The target is a DUF2750 domain-containing protein, with this sequence: MSQSGSQAAAFFRDVRQGSVVWLVRDDNGSPTHLSADGTRSLPFWSTSPRAQRAAKIWGDGLRVESMPLDTWLDRVLPDAARDGLMIGINWSGARLVGWSFTPNEVLNRLSAAHTMP

We start from this nanobody, numbered sequentially along its chain: EVQLVESGGGLVQPGGSLRLSCAASGFYFDFQKMSWVRQAPGKGLEWVATISDTGSNTYYVDSVKGRFTISRDNAKKSLYLQMNSLRAEDTAVYYCARHPMGSVDGSDVDSFSHRGQGTLVTVSS

Predicted structure:
């Protein structure tokens, strides 16, 4: 499994356990990544240390924040879908690389994990 | 469905004050910066003010600095514009505006995704 794939798998496991999603923000909101194909991704992290490492890599002035998993599922993901955003999952490394999923793909993966004993 | 409903406009004399309100629903208001824009009769849209998602930072077009104050109440999902020392040139329909999440320049009136139907402010003797 690639390092990005391991980080994505860890996201889904960790948010189920902790019921919290982490992000980084400044006064203008959360940083995003614009791919060459015009697709924009909004990144999230499954633990505080992961978000703290990302904030340091991305630059000064970013604060680490969290929200309840239910709030993220019920409000953030639908808004992201409306705005045509992908969801970045546990991006890491010096270039903050990782998987992006559609909001619906994220919901599907959390629903499948939710039904597991 | 995104809904933005402005209110509080009216007729006021020069030097007077008005407070505009915007009720927001259908999106995660707390997670987005918001703007006021206005359109004077026969003119294009003009950006007026922007406020960050937490309310901690505010930005204004130069012509209203010191006279207008943008604010928000995230518990009530409401955006406000306190307008003091009103002038005839402030006469316009005022709109509450939402821009797409992500990379949004609040001062670029061409980038907003949603706005309400507006509330008319008339400043006249």

Every structure here is a prediction, and every effect on binding is computed from those models rather than measured.

Our first variant changes the binder's Pro100 to Arg and Phe112 to Leu, both in CDR3. The proline rests against target Asp83, while the phenylalanine has no consistent contact. The calculation favors the pair, which gives us a new reference. Arg100 still rests against Asp83, and Leu112 stays off the target. Elsewhere, binder Tyr59 and Ser103 gain hydrogen bonds, so the benefit may be indirect.

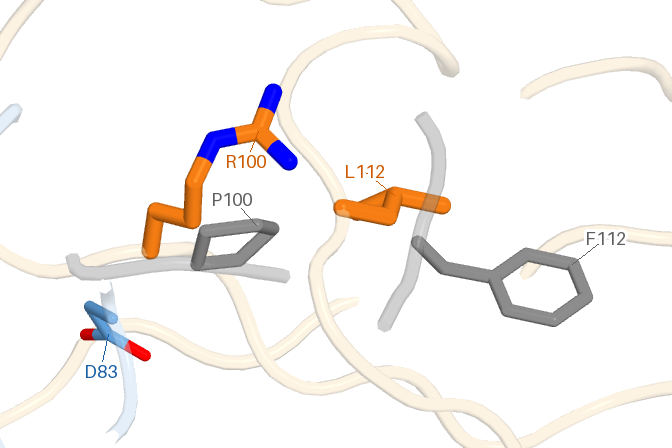
Pro100 to Arg and Phe112 to Leu with target Asp83, showing old side chains in gray, new ones in orange and target residues in blue. The close-ups each come from a single predicted structure, whose polar contacts are dashed; the text counts only contacts that most of the models share.

In CDR1, we change Gly26 to Leu and Tyr28 to Asp. The glycine backbone hydrogen-bonds to target Arg82; the tyrosine lies against target Thr71, Arg75 and Val76, its backbone bonded to Asp79. This is predicted to weaken binding greatly. No reliable complex emerges, perhaps because a short, charged aspartate cannot cover that helical surface.

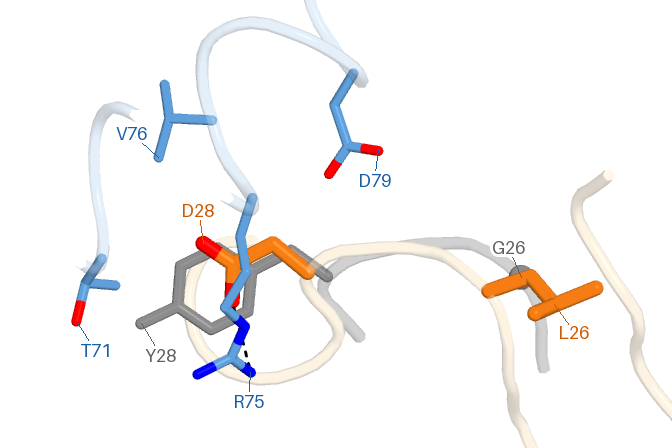
Tyr28 to Asp and Gly26 to Leu, with target Thr71, Arg75, Val76 and Asp79.

Staying in CDR1, we try Tyr28 to Phe, Phe31 to Leu and Lys33 to Ser. Near the tyrosine's patch, Phe31 nestles against target Leu23, Arg25, Met67 and Val76, while Lys33 hydrogen-bonds to target Asn28. The variant is strongly disfavored by the calculation. Phe28 loses target Thr71 and Val76, Leu31 reaches only Arg75 and Val76, and Ser33 just grazes Asn28. Lost hydrophobic packing is a likely cause.

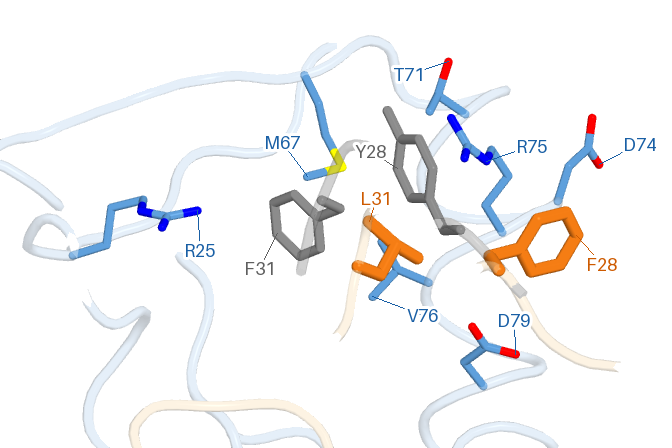
Tyr28 to Phe and Phe31 to Leu, with target Arg25, Met67, Thr71, Arg75 and Val76.

Now consider Arg98 to Gly and Gly102 to Phe, in CDR3. The arginine forms a salt bridge with target Asp83, though near the like-charged Arg82, and the glycine skims the target loop around Ser30. Predicted binding weakens sharply, with no dependable placement of the nanobody. Losing the bridge, crowding the loop or both could be responsible.

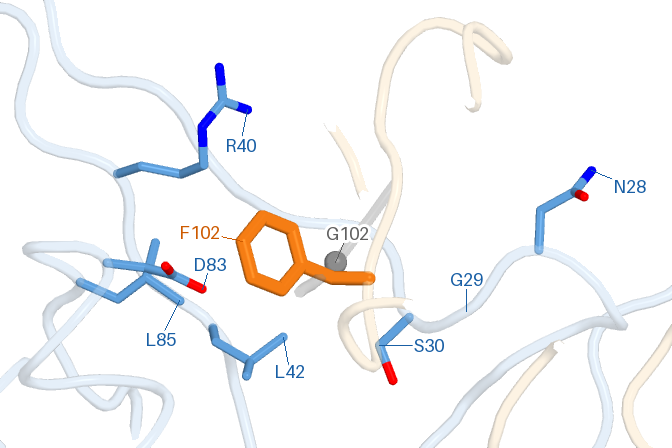
Gly102 to Phe, with target Ser30, Arg40, Leu42 and Asp83.

A related variant combines Arg98 to Gly, Gly102 to Met and Ser113 to Thr; that serine only brushes target Asp83. The calculation strongly disfavors it, and the binding arrangement is again uncertain. Both variants remove Arg98 and enlarge residue 102, so we cannot separate those effects.

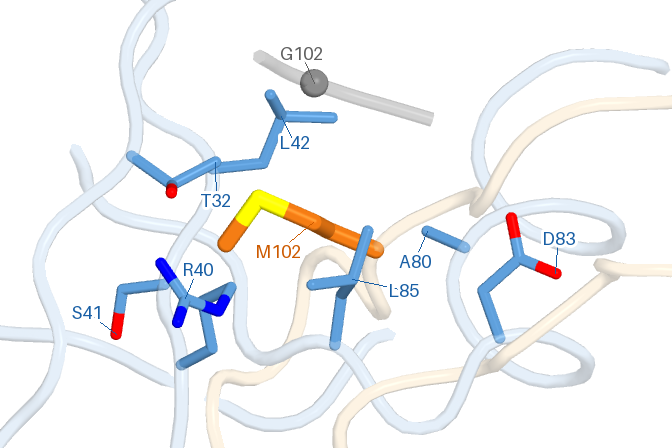
Gly102 to Met, overlaid on the reference pose, with target Thr32, Arg40, Leu42 and Leu85.

Next come Phe31 to Trp, at the target's Leu23 and Met67 patch, and Val104 to Glu, where CDR3 touches target Arg40. Predicted binding is essentially unchanged, and we keep the reference. Trp31 retains the packing and adds target Phe44, but Glu104 makes only glancing contact, and binder Tyr59 and Ser103 lose hydrogen bonds. A larger ring seems to fit, with gains and losses possibly cancelling.

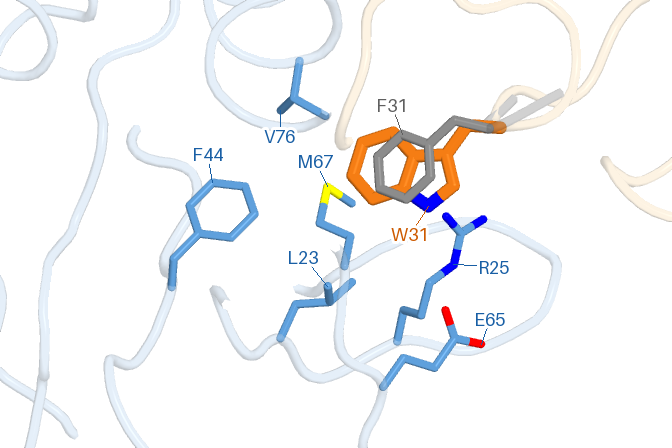
Phe31 to Trp, with target Leu23, Arg25, Phe44, Met67 and Val76.

What about Phe31 to Leu at that same patch, with Arg100 to Val beside target Asp83? This is predicted to weaken binding substantially. Val100 still meets Asp83, but Leu31 retains only target Val76, and other CDR1 contacts slip. Leucine again appears too small to replace the ring.

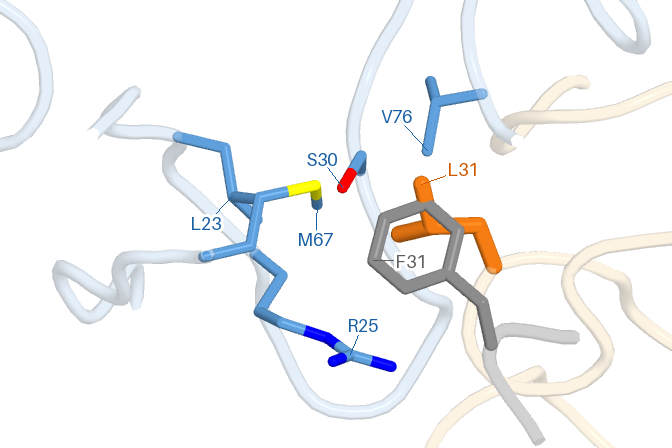
Phe31 to Leu, with target Leu23, Arg25, Met67 and Val76.

We revisit the CDR1 rings that share target Val76, combining Tyr28 to Phe and Phe31 to Leu with Gln32 to Tyr. The glutamine hydrogen-bonds to target Asp79. The calculation heavily disfavors this set and finds no convincing complex. Leu31 is a recurring suspect, although it is never tested alone.

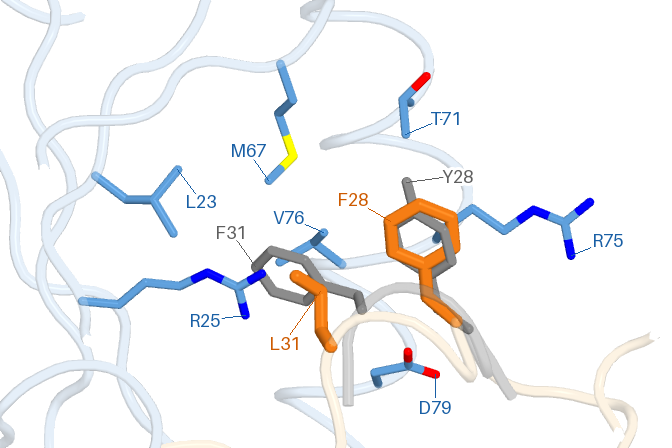
Tyr28 to Phe and Phe31 to Leu, with target Leu23, Met67, Val76 and Asp79.

Another variant takes Asp53 to Ser in CDR2, Arg100 to Lys and Gly102 to Asp. The old residues respectively form a salt bridge with target Arg25, touch Asp83 and skim the Ser30 loop. The combination is predicted to weaken binding. Ser53 hydrogen-bonds to Arg25, Lys100 stays on Asp83, and Asp102 gains a salt bridge with target Arg40. However, binder Ser103 loses its backbone hydrogen bonds, and the new bridge apparently cannot repay the losses.

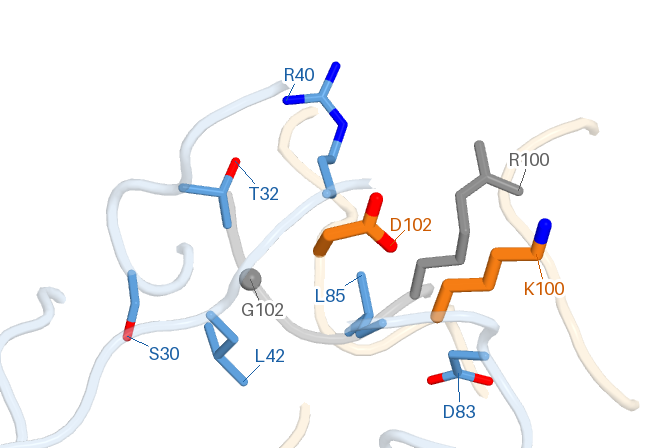
Gly102 to Asp and Arg100 to Lys, with target Ser30, Arg40, Asp83 and Leu85.

Now we change Asp30 to Glu, Arg100 back to Pro and Met101 to Leu. Asp30, in CDR1, has no stable partner, and Arg100 touches target Asp83. Met101 sits among target Leu42, Asp79, Ala80 and Leu85. This variant is predicted to strengthen binding and becomes the reference. Glu30 forms a salt bridge with target Arg75, plausibly through its longer reach. Leu101 keeps the methionine's contacts except Leu85, and Pro100 still meets Asp83. No single mutation earns the credit, but Arg100 is evidently dispensable here.

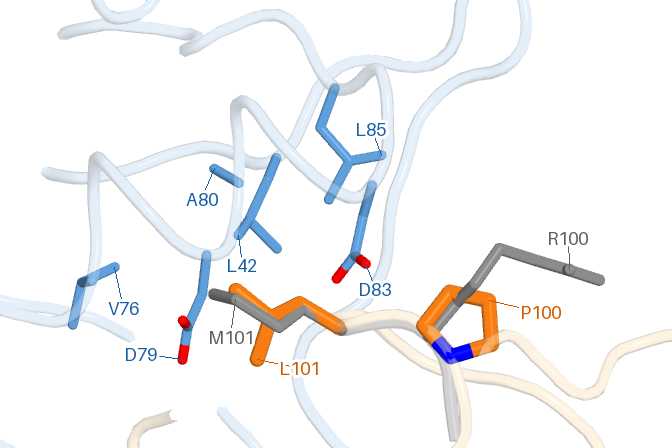
Met101 to Leu and Arg100 to Pro, with target Leu42, Asp79, Ala80 and Asp83.

From there we try Leu101 to Pro and Val109 to Pro. Besides its packing, Leu101 makes a backbone hydrogen bond to target Asp83; Val109 has no lasting contact. Computed binding is much weaker. Pro101 touches only target Leu85, Pro109 stays clear, and binder Ser103 loses its backbone pairing. Proline lacks an amide hydrogen and restricts the backbone, which probably disrupts this stretch of CDR3.

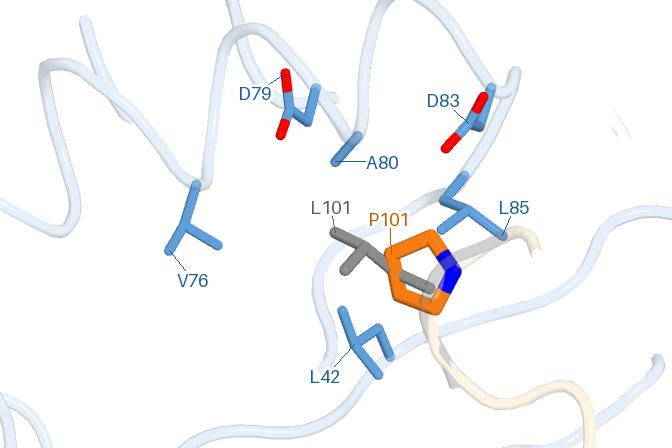
Leu101 to Pro, with target Leu42, Ala80, Asp83 and Leu85.

Take Tyr28 to Val with Ser103 to Gln. The tyrosine covers the target helix around Arg75, and the serine pairs backbone to backbone with target Ser30. The calculation strongly disfavors the variant. Gln103 adds contacts along the target loop, but Val28 holds only Arg75, and binder Glu30 loses its salt bridge. Removing the ring seems to outweigh those additions.

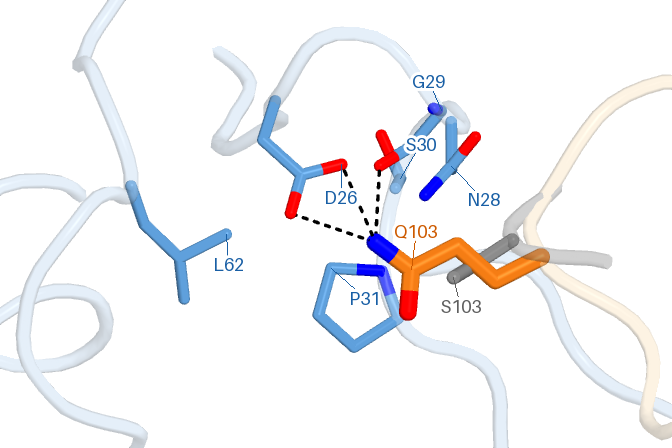
Ser103 to Gln, with target Asp26, Asn28, Gly29, Ser30 and Pro31.

We turn to Gln32 to Ser, Lys33 to Leu and, in CDR2, Asn57 to Ser. Gln32 now only grazes target Asp79, while Lys33 and Asn57 hydrogen-bond to target Asn28 and Asp27, respectively. The set is favored by the calculation and becomes our reference. Ser32 makes no regular contact, Leu33 leans on Asn28, and Ser57 preserves the Asp27 bond. New hydrogen bonds join binder Ser56 to Asp27, and binder Tyr59 and the Val104 backbone to Asn28. The shorter side chains may let this target loop settle closer.

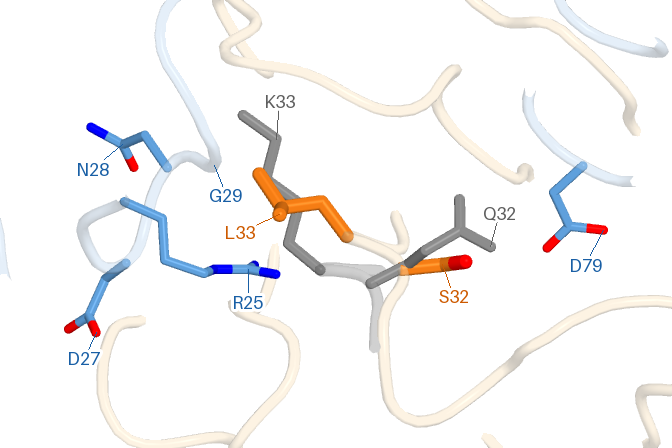
Lys33 to Leu and Gln32 to Ser, with target Asp27, Asn28 and Asp79.

Next are Phe27 to His, Leu33 to Gln and Leu101 to His. Phe27, in CDR1, lightly touches the target helix; the leucines meet target Asn28 and the Leu42 patch, respectively. Binding is predicted to weaken greatly, and no trustworthy complex results. Each mutation makes a hydrophobic position more polar, which may spoil packing.

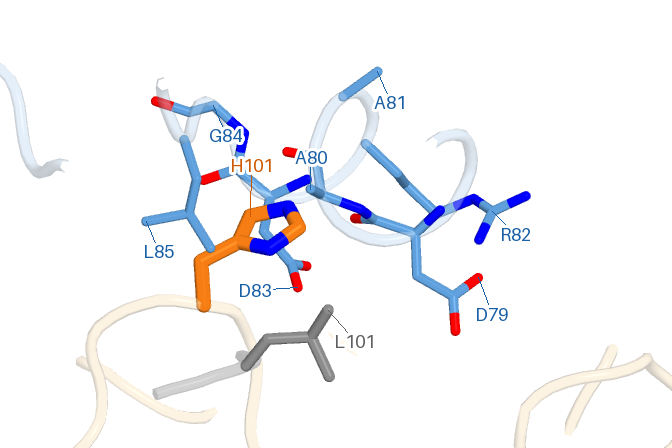
Leu101 to His, overlaid on the reference pose, with target Asp79, Ala80, Asp83 and Leu85.

We also try Phe27 to Ser, Leu101 to Ile and Ser103 to Gly, at contacts with the target's helix, Leu42 patch and Ser30 backbone. The calculation disfavors this by a wide margin. Without a reliable structure, contacts cannot tell us why, though branching near the backbone at 101 or added flexibility could alter the loops.

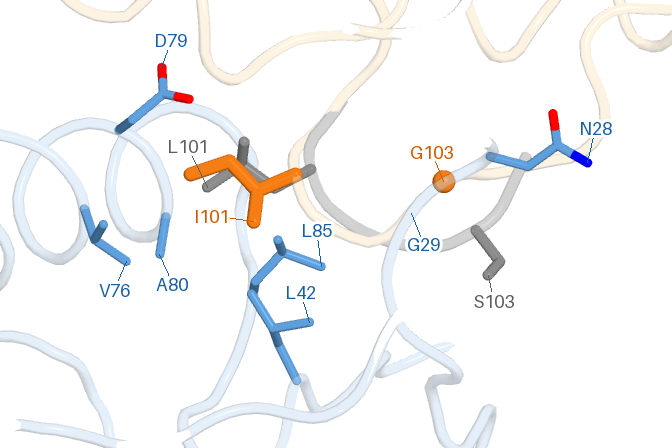
Leu101 to Ile and Ser103 to Gly, with target Asn28, Gly29, Leu42, Asp79 and Ala80.

Consider Phe31 to Glu and Asp53 to Gln. Both old residues meet target Arg25, the ring by packing and the aspartate through a salt bridge. The pair is predicted to weaken binding severely. Glu31 takes over the bridge but loses the ring's packing, and Gln53 scarcely reaches the target. Charge pairing appears a poor substitute for covering this largely hydrophobic patch.

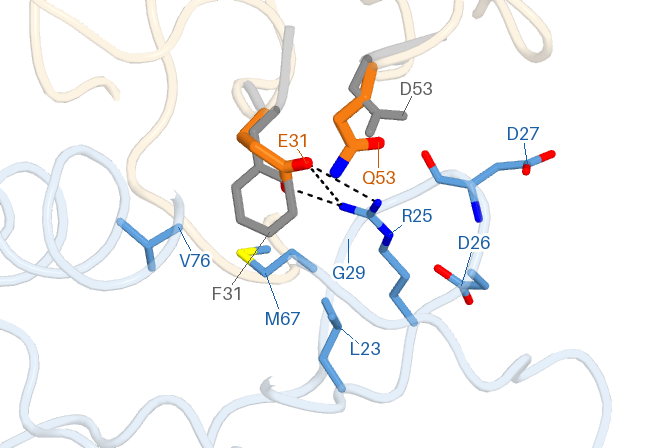
Phe31 to Glu and Asp53 to Gln, with target Leu23, Arg25, Met67 and Val76.

The best design therefore carries Asp30 to Glu, Gln32 to Ser, Lys33 to Leu, Asn57 to Ser, Met101 to Leu and Phe112 to Leu. Its complex is confidently modelled, and it is predicted to bind far more strongly than the starting nanobody.

Here is its sequence: EVQLVESGGGLVQPGGSLRLSCAASGFYFEFSLMSWVRQAPGKGLEWVATISDTGSSTYYVDSVKGRFTISRDNAKKSLYLQMNSLRAEDTAVYYCARHPLGSVDGSDVDSLSHRGQGTLVTVSS

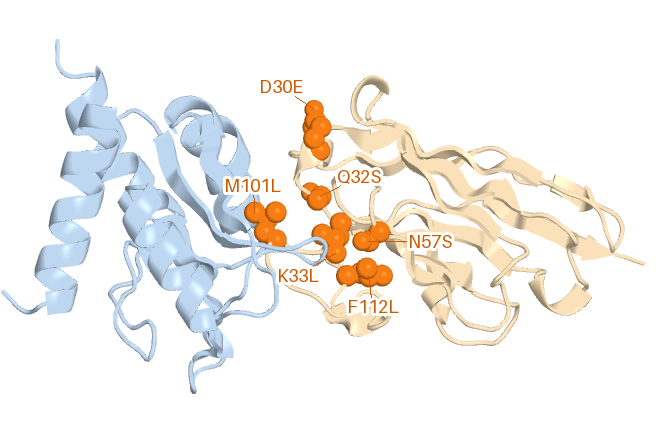
The final complex, with the target in pale blue, the binder in pale orange and side chains that differ from the start as orange spheres.

So what does this target want? The predictions favor aromatic anchors in CDR1: Tyr28 on the target helix, and Phe31, or possibly tryptophan, against target Leu23, Met67 and Val76. Around these, they favor complementary charges, with binder Glu30 facing target Arg75, Asp53 facing Arg25, and Arg98 facing Asp79 and Asp83. In CDR3, the preferred design has leucine at 101, glycine at 102, and a backbone at 103 and 104 that pairs with the target loop. Binder Leu33 and the hydroxyl-bearing Ser56, Ser57 and Tyr59 hold that loop at Asp27 and Asn28.

The calculation disfavors variants that remove either anchor ring, trade Arg98 away while enlarging residue 102, or put proline, histidine or isoleucine at 101. Because the mutations always come in groups, each of these preferences remains an inference.